# Antibody Fv design against human PPT2

The target is human lysosomal thioesterase PPT2: SYKPVIVVHGLFDSSYSFRHLLEYINETHPGTVVTVLDLFDGRESLRPLWEQVQGFREAVVPIMAKAPQGVHLICYSQGGLVCRALLSVMDDHNVDSFISLSSPQMGQYGDTDYLKWLFPTSMRSNLYRICYSPWGQEFSICNYWHDPHHDDLYLNASSFLALINGERDHPNATVWRKNFLRVGHLVLIGGPDDGVITPWQSSFFGFYDANETVLEMEEQLVYLRDSFGLKTLLARGAIVRCPMAGISHTAWHSNRTLYETCIEPWLS

The starting Fv, with heavy (H:) and light (L:) chains each numbered sequentially, is: VH: QVQLVQSGAEVKKPGSSVKVSCKASGGTFSNYAISWVRQAPGQGLEYLGYILPEYGTANYNEKFKGRVTITADKSTSTAYMELSSLRSEDTAVYYCARGSKWFDSTPYYMDVWGQGTMVTVSS VL: DVVMTQSPLSLPVTLGQPASISCRSSQSLVHSDGNTYLYWFQQRPGQSPRRLIYKVSNRDSGVPDRFSGSGSGTDFTLKISRVEAEDVGVYYCMQGTYWPPTFGQGTKLEIK

Computed backbone of the complex, before any changes:
Amino acid sequence: SYKPVIVVHGLFDSSYSFRHLLEYINETHPGTVVTVLDLFDGRESLRPLWEQVQGFREAVVPIMAKAPQGVHLICYSQGGLVCRALLSVMDDHNVDSFISLSSPQMGQYGDTDYLKWLFPTSMRSNLYRICYSPWGQEFSICNYWHDPHHDDLYLNASSFLALINGERDHPNATVWRKNFLRVGHLVLIGGPDDGVITPWQSSFFGFYDANETVLEMEEQLVYLRDSFGLKTLLARGAIVRCPMAGISHTAWHSNRTLYETCIEPWLS
Amino acid sequence: QVQLVQSGAEVKKPGSSVKVSCKASGGTFSNYAISWVRQAPGQGLEYLGYILPEYGTANYNEKFKGRVTITADKSTSTAYMELSSLRSEDTAVYYCARGSKWFDSTPYYMDVWGQGTMVTVSS
Amino acid sequence: DVVMTQSPLSLPVTLGQPASISCRSSQSLVHSDGNTYLYWFQQRPGQSPRRLIYKVSNRDSGVPDRFSGSGSGTDFTLKISRVEAEDVGVYYCMQGTYWPPTFGQGTKLEIK
């Protein structure tokens, strides 16, 4: 039998968005128990990410307890950051495959319709004024906003991303790294035609330098210092990178070729 | 500098399949996208799809999805394009082209092209 | 798919005179990363295409400086300041911002 699969959705999302992914899993892995967590739906996905992490933690505990052999996580967009934080704060998780489906793992620096809806007069060059304030940090979008031109403000103000990346000193860093390293595989999925995640390489732990040149995961300080275990995971052969062009942000969980190539092999 | 050398011309009957090879020499292969483009006689260029040999990931123009398969063999630095259920409209020169490195912005730069492979579909 | 429209389709030019080829896209080619992935290719008779210009205005290594690209948004131009006999061939624009990449119809440059 196959390990249970837990699905964590993204911003302005709900469990219905994953109906095609559920069909694909049923076709290739019949009998797999798949739970799409129905928490922080729609506008509730704007709540602070630490609040979401706590709620999702409470929901996954009984699922993991019923599956001593382990579970898999499929985490979409903003949900991938929730899942990574879960893996850091849970010393008793039993996750084999953590599948990160086009998630802004190193942050976001791009104008989106969501941002224009929430902050109508803002542009990516000035959003740091909002996001790096205490009020702005009450919105999930701002919890992973990463302005490469205001890195000092990011490092000081980020209540979520700078902490889970180990970019700011904190007393839990060693424990969080230990917990995250218990994952069997980290599967990173994304591509250049996403249209929302900016830079799209954030899904692979790449990000802009001060000149907006994208540096790969292996060039990032958090990798080089092994702040939360990326260097260790890569050396262990546990990081799988599965880039695919031609897929828009809302299509990652409804593309059969993507599923068969990047997701299916990791759902043992 | 890298060169892309393709397999020779082919004559095929309708309903059959063709597999064209594209071998890279004199440069790096696996961390670059390899794209396939075709050109019917007297007509323009049409994109078929690509592969990232490092990861084995491929995607196809929807027009050809279900009929085209693009693969790569890293050990021989060779990419392959297979087109099935051939029609007379598939008569064209088929090109492979090297794209950008996967981590740059997009895989579609196509800075180095193979010499082309003529595929003729006739009964 | 993004439609790329070239103008003119046939361009007879006297040696030493300038040439200009227009390319228009059905939608803006500005990518979410701020770059514009518009390319120009040259195909000489009997040869494979050769990339001349990438990202609107950047000449590839080995491309003579008489070739230049310009434009923004949806409207782009390839210029040849002084046409030489070796410039005969078909010129294609291509967009790489949106999947799938799409080409213009081609512009055949001929010497009068």

All structures and changes in binding described here are computed predictions, not laboratory measurements.

## The heavy-chain loops

Candidate 1 makes two replacements in CDR-H3, H:F103→H and H:D104→K. The phenylalanine lies against target Q201, G206, V214 and E216 and hydrogen bonds to Q201 through its backbone, while the aspartate only grazes Q201. The candidate is a far poorer predicted binder than the starting design and is dropped. Neither new residue can be placed reliably, so the loss of the phenyl ring cannot be separated from the charge reversal beside it.

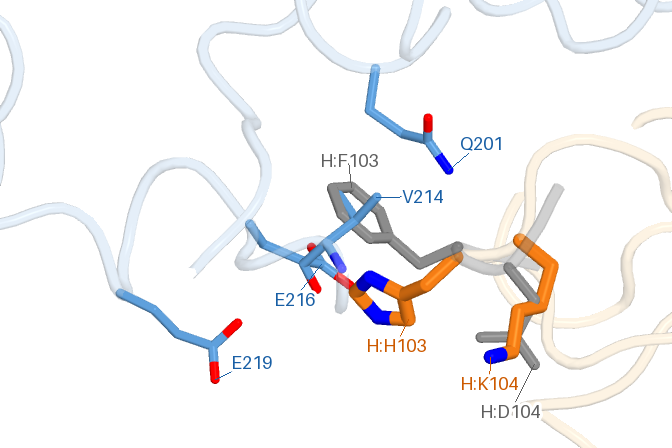
H:F103→H and H:D104→K near target Q201, V214, E216 and E219, with the old binder overlaid on the new pose, old side chains in gray, new ones in orange and target residues in blue. Only one of the repeated predictions is pictured each time, with dashes for its possible hydrogen bonds; the discussion ignores those that don't recur across predictions.

Candidate 2 combines H:N31→S, at a position without steady target contact, with H:L52→I, where leucine rests on target P243. It ranks about level with the starting design, which is retained. Neither new residue holds a contact, although H:F103 gains one with target L215. The leucine's packing on P243 therefore seems dispensable.

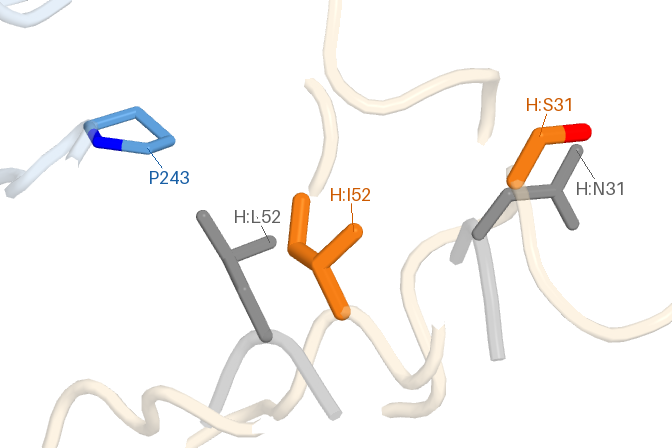
H:L52→I and H:N31→S, shown with target P243.

Candidate 3 again tries H:L52→I at the P243 contact, now with H:D104→G, replacing the aspartate that skims target Q201. It ranks far lower and is discarded. The isoleucine brushes P243, the glycine brushes Q201, and H:F103 loses target V214. Since H:L52→I is tolerated in candidate 2, suspicion falls on the loss of H:D104, which candidate 1 also lacks. The aspartate may hold CDR-H3 in shape in a way that neither flexible glycine nor positive lysine can.

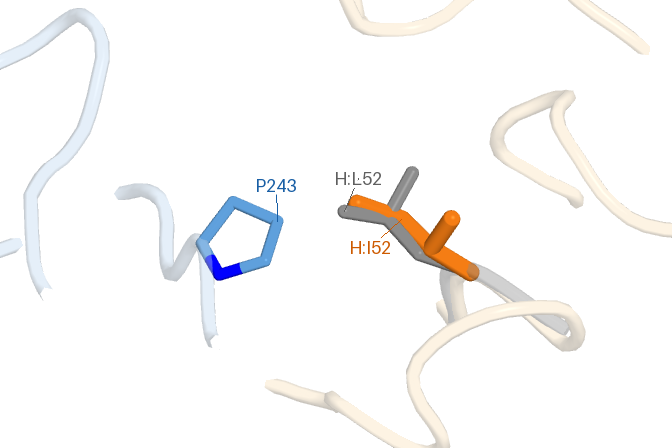
H:L52→I beside target P243.

## CDR-L1 and CDR-H2

Candidate 4 carries H:A33→Y, H:L52→I, L:H31→R and L:D33→S. Beforehand, H:A33 has no steady partner, H:L52 rests on target P243, L:H31 hydrogen bonds to the backbone of target P192, and L:D33 grazes target Y208. The result is a far better predicted binder and becomes the best design so far.

L:R31 keeps the P192 bond and adds a salt bridge to target D193, while the backbone of L:S33 bonds to target R124. H:Y33 meets target A245, H:I52 sits on P243, and H:Y108 now packs against D193. Adding a positive charge and removing a negative one plausibly suits this acidic part of the target, although no single replacement can be credited.

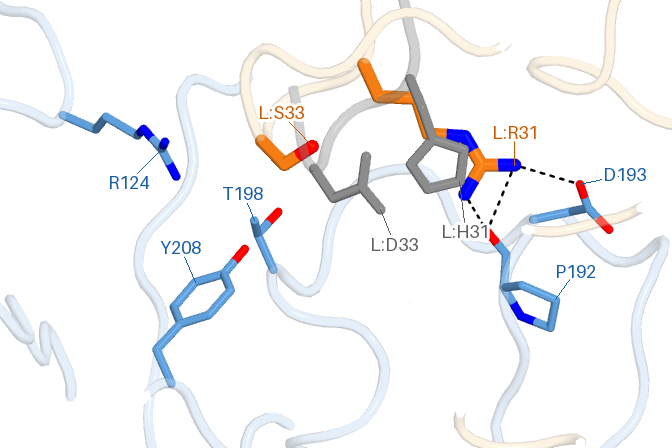
L:H31→R and L:D33→S among target R124, P192, D193, T198 and Y208.

Candidate 5 adds H:G56→D, L:V30→L and L:Y98→R to that design. Of the old residues, only the tyrosine reaches the target, lightly, at D193. The ranking is essentially unchanged, and none of the three is kept. H:D56 just reaches target T261, while L:L30 and L:R98 find no partner. A positive charge near D193 is apparently not sufficient when it forms no salt bridge.

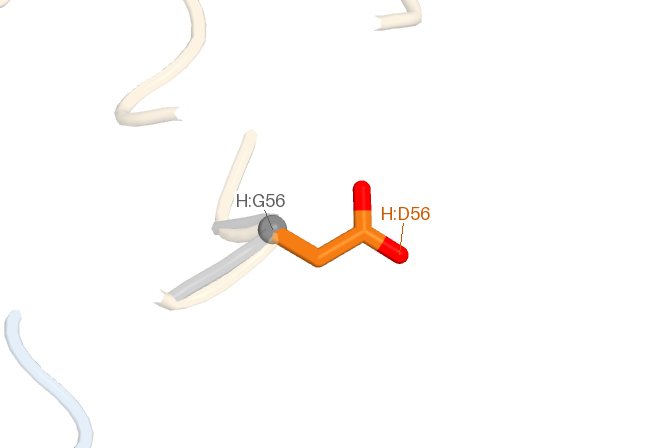
H:G56→D, with no target residue close enough to draw.

Candidate 6 introduces H:Y50→I, H:E54→D and L:S32→Y. H:Y50 packs against target A245 and bonds to its backbone, whereas H:E54 has no steady contact. L:S32 lies against target G110 and D111, with a backbone-to-backbone hydrogen bond to D111 and a further bond to T198. This candidate ranks higher than candidate 4 and succeeds it as the best design so far.

H:I50 keeps the A245 packing without the hydrogen bond. L:Y32 covers target D111 and T112 and bonds to D113. Elsewhere, H:S105 gains a bond to target W200, and L:S33 loses its bond to R124. A smaller aliphatic residue may fit A245 better, or the new tyrosine may help; this candidate alone cannot distinguish them.

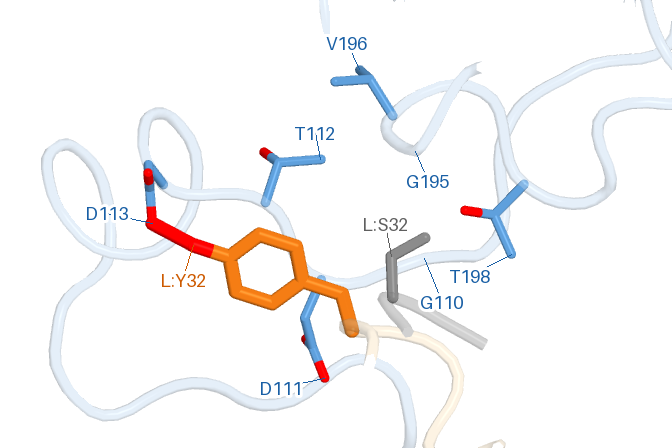
L:S32→Y beside target G110 to D113, G195, V196 and T198.

## The interface rim and neighbouring contacts

Candidate 7 makes the single replacement H:K101→R, at a lysine with no lasting target contact. Predicted binding stays about the same, so candidate 6 stands. The arginine does form a salt bridge with target E216, but such a pair, if exposed, may gain little over leaving both charges in water.

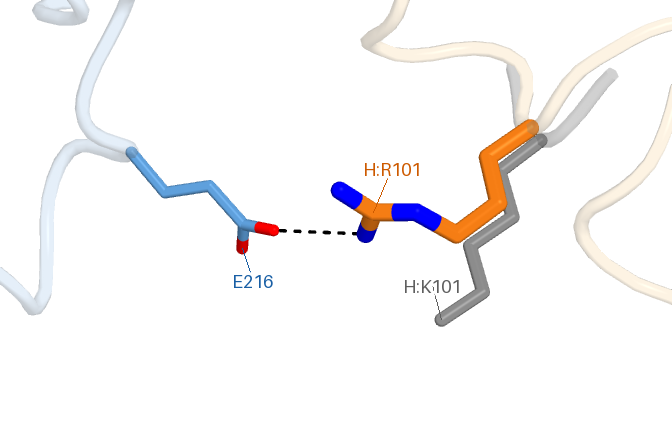
H:K101→R with target E216.

In candidate 8, H:N31→T and L:S33→T alter two residues that have no steady partner in the best design so far. It ranks about the same and is set aside. H:T31 stays off the target, L:T33 grazes target T198, and L:Y32 loses its packing on D111 and T112. That loss costs nothing evident, suggesting that the tyrosine's packing contributes little.

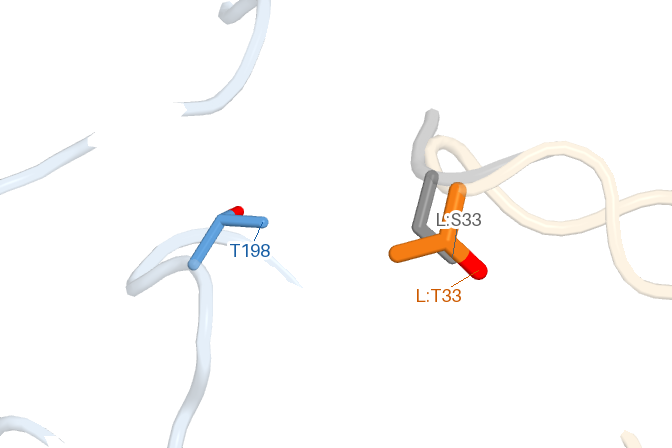
L:S33→T next to target T198.

Candidate 9 restores two starting residues through H:I50→Y and L:Y32→S, replacing the isoleucine on target A245 and the tyrosine along D111 to D113. It is a poorer predicted binder and is not kept. H:Y50 recovers its bond to A245, and L:S32 its bonds to D111 and T198, but H:S105 loses its bonds to target W200 and Q201, and H:T57 its packing on P243. Because H:D54 remains, the gain in candidate 6 probably comes from at least one of the two reverted positions.

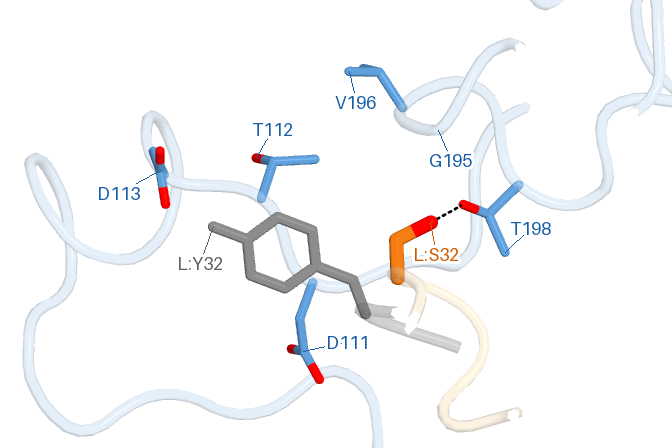
L:Y32→S near target D111 to D113, G195, V196 and T198.

Candidate 10 brings together H:N31→T, H:K101→R and L:K55→Q, all at positions lacking steady target contact. Its rank hardly differs from that of candidate 6, which is retained. The threonine and glutamine remain unengaged, and the arginine again pairs with target E216 without apparent benefit.

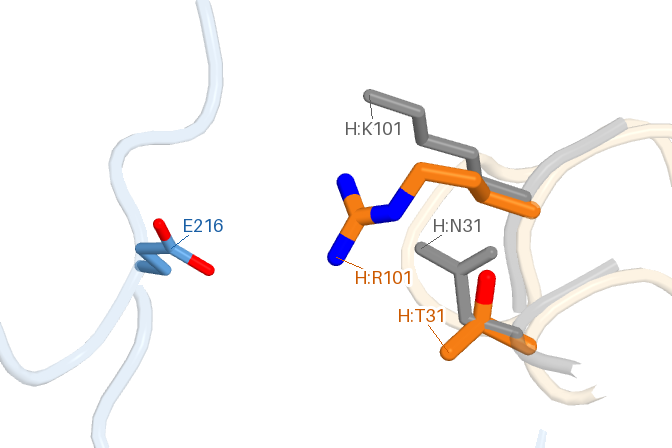
H:K101→R and H:N31→T, shown with target E216.

Candidate 11 tests L:T97→H in CDR-L3, where threonine lightly touches target D193. It is an equivalent predicted binder and is not carried forward. The histidine engages D193 no more closely, and small gains and losses elsewhere seem to cancel.

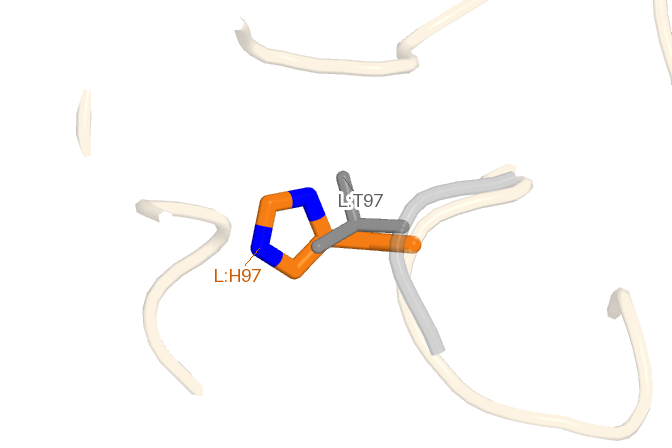
L:T97→H, with no target residue near enough to be shown.

## CDR-L1 and CDR-H1

Candidate 12 pairs H:V112→I, at a residue without steady target contact, with L:Y32→S, again removing the tyrosine from target D111 to D113. It ranks slightly higher than candidate 6 and becomes the best design so far. H:I112 stays off the target. L:S32 nestles against G110 and T198 and bonds to T198 and the D111 backbone, while L:S33 regains its bond to R124. As serine is acceptable here, the decline in candidate 9 most likely stems from H:I50→Y.

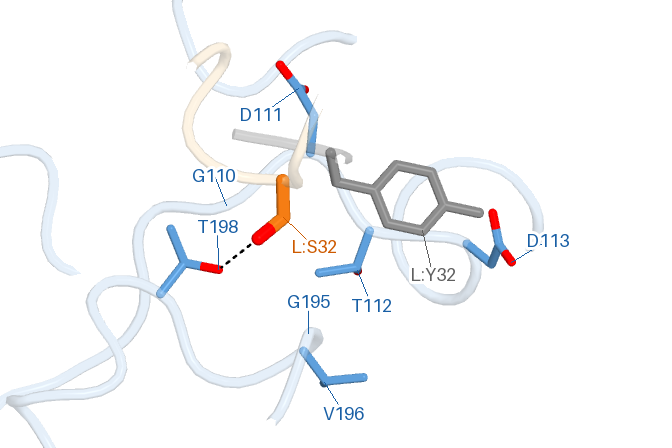
L:Y32→S with target G110 to D113, G195, V196 and T198.

Candidate 13 applies L:S32→Y alone, exchanging the serine that contacts target G110, D111 and T198. It is a slightly poorer predicted binder, so serine stays. The tyrosine lies on D111 and G195 without the serine's hydrogen bonds, and L:S33 lets go of R124. This isolates a mild preference for serine, perhaps because it lets the backbones approach, and points to H:Y50→I as the likeliest source of the gain in candidate 6.

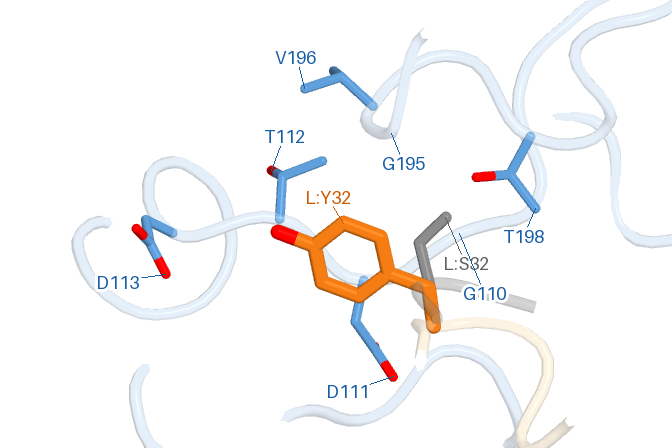
L:S32→Y with target G110 to D113, G195, V196 and T198.

Candidate 14 makes H:Y33→M, where the tyrosine now only skims target P192, W200 and A245. The ranking holds about steady, and the tyrosine is retained. Methionine makes no lasting contact, which suggests that the aromatic ring is not needed in this setting.

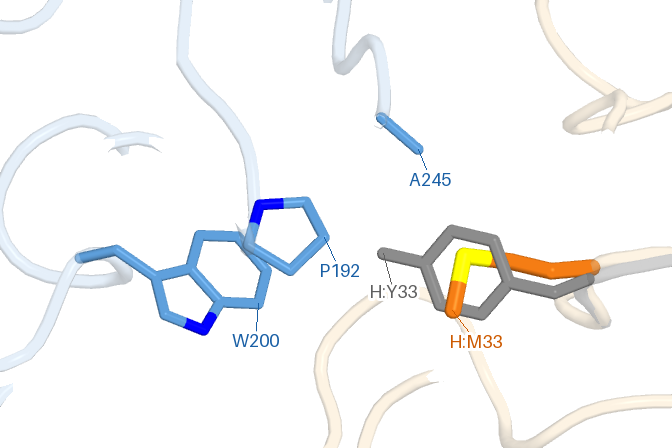
H:Y33→M near target P192, W200 and A245.

## The interface as a whole

The best design overall is candidate 12, a far better predicted binder than the starting Fv. It carries H:A33→Y, H:Y50→I, H:L52→I, H:E54→D, H:V112→I, L:H31→R and L:D33→S.

Its sequence is: VH: QVQLVQSGAEVKKPGSSVKVSCKASGGTFSNYYISWVRQAPGQGLEYLGIIIPDYGTANYNEKFKGRVTITADKSTSTAYMELSSLRSEDTAVYYCARGSKWFDSTPYYMDIWGQGTMVTVSS VL: DVVMTQSPLSLPVTLGQPASISCRSSQSLVRSSGNTYLYWFQQRPGQSPRRLIYKVSNRDSGVPDRFSGSGSGTDFTLKISRVEAEDVGVYYCMQGTYWPPTFGQGTKLEIK

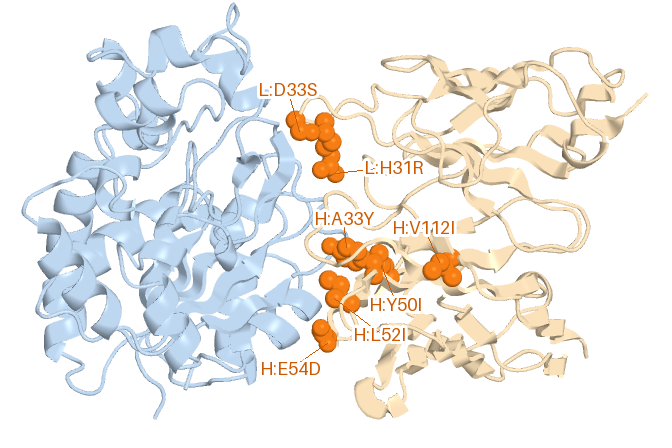
The final complex, with the target in pale blue, the binder in pale orange and side chains that differ from the start as orange spheres.

The predictions favor a binder that covers target R241 to G246 with nonpolar and aromatic side chains, here H:I50, H:I52, H:Y55 and L:W99, while the polar H:T57 and H:N59 bond to that segment's backbone. Isoleucine appears preferable to tyrosine at H:50. In CDR-H3, the aromatic H:W102 meets target W200 and F204, and H:F103 meets Q201, V214 and E216. Several of these roles rest on modelled contacts alone, since the residues are never varied in isolation.

Around target D193, the favored arrangement is a salt bridge from arginine at L:31, supported by H:Y108. Small polar residues at L:32 and L:33 suit the approach to target D111, T198 and R124.

The predictions argue most strongly against replacing H:D104, despite its faint contact, since both candidates lacking it rank far lower. They also mildly disfavor tyrosine at L:32, and offer little reward for changes at the rim, even one that adds a salt bridge to target E216.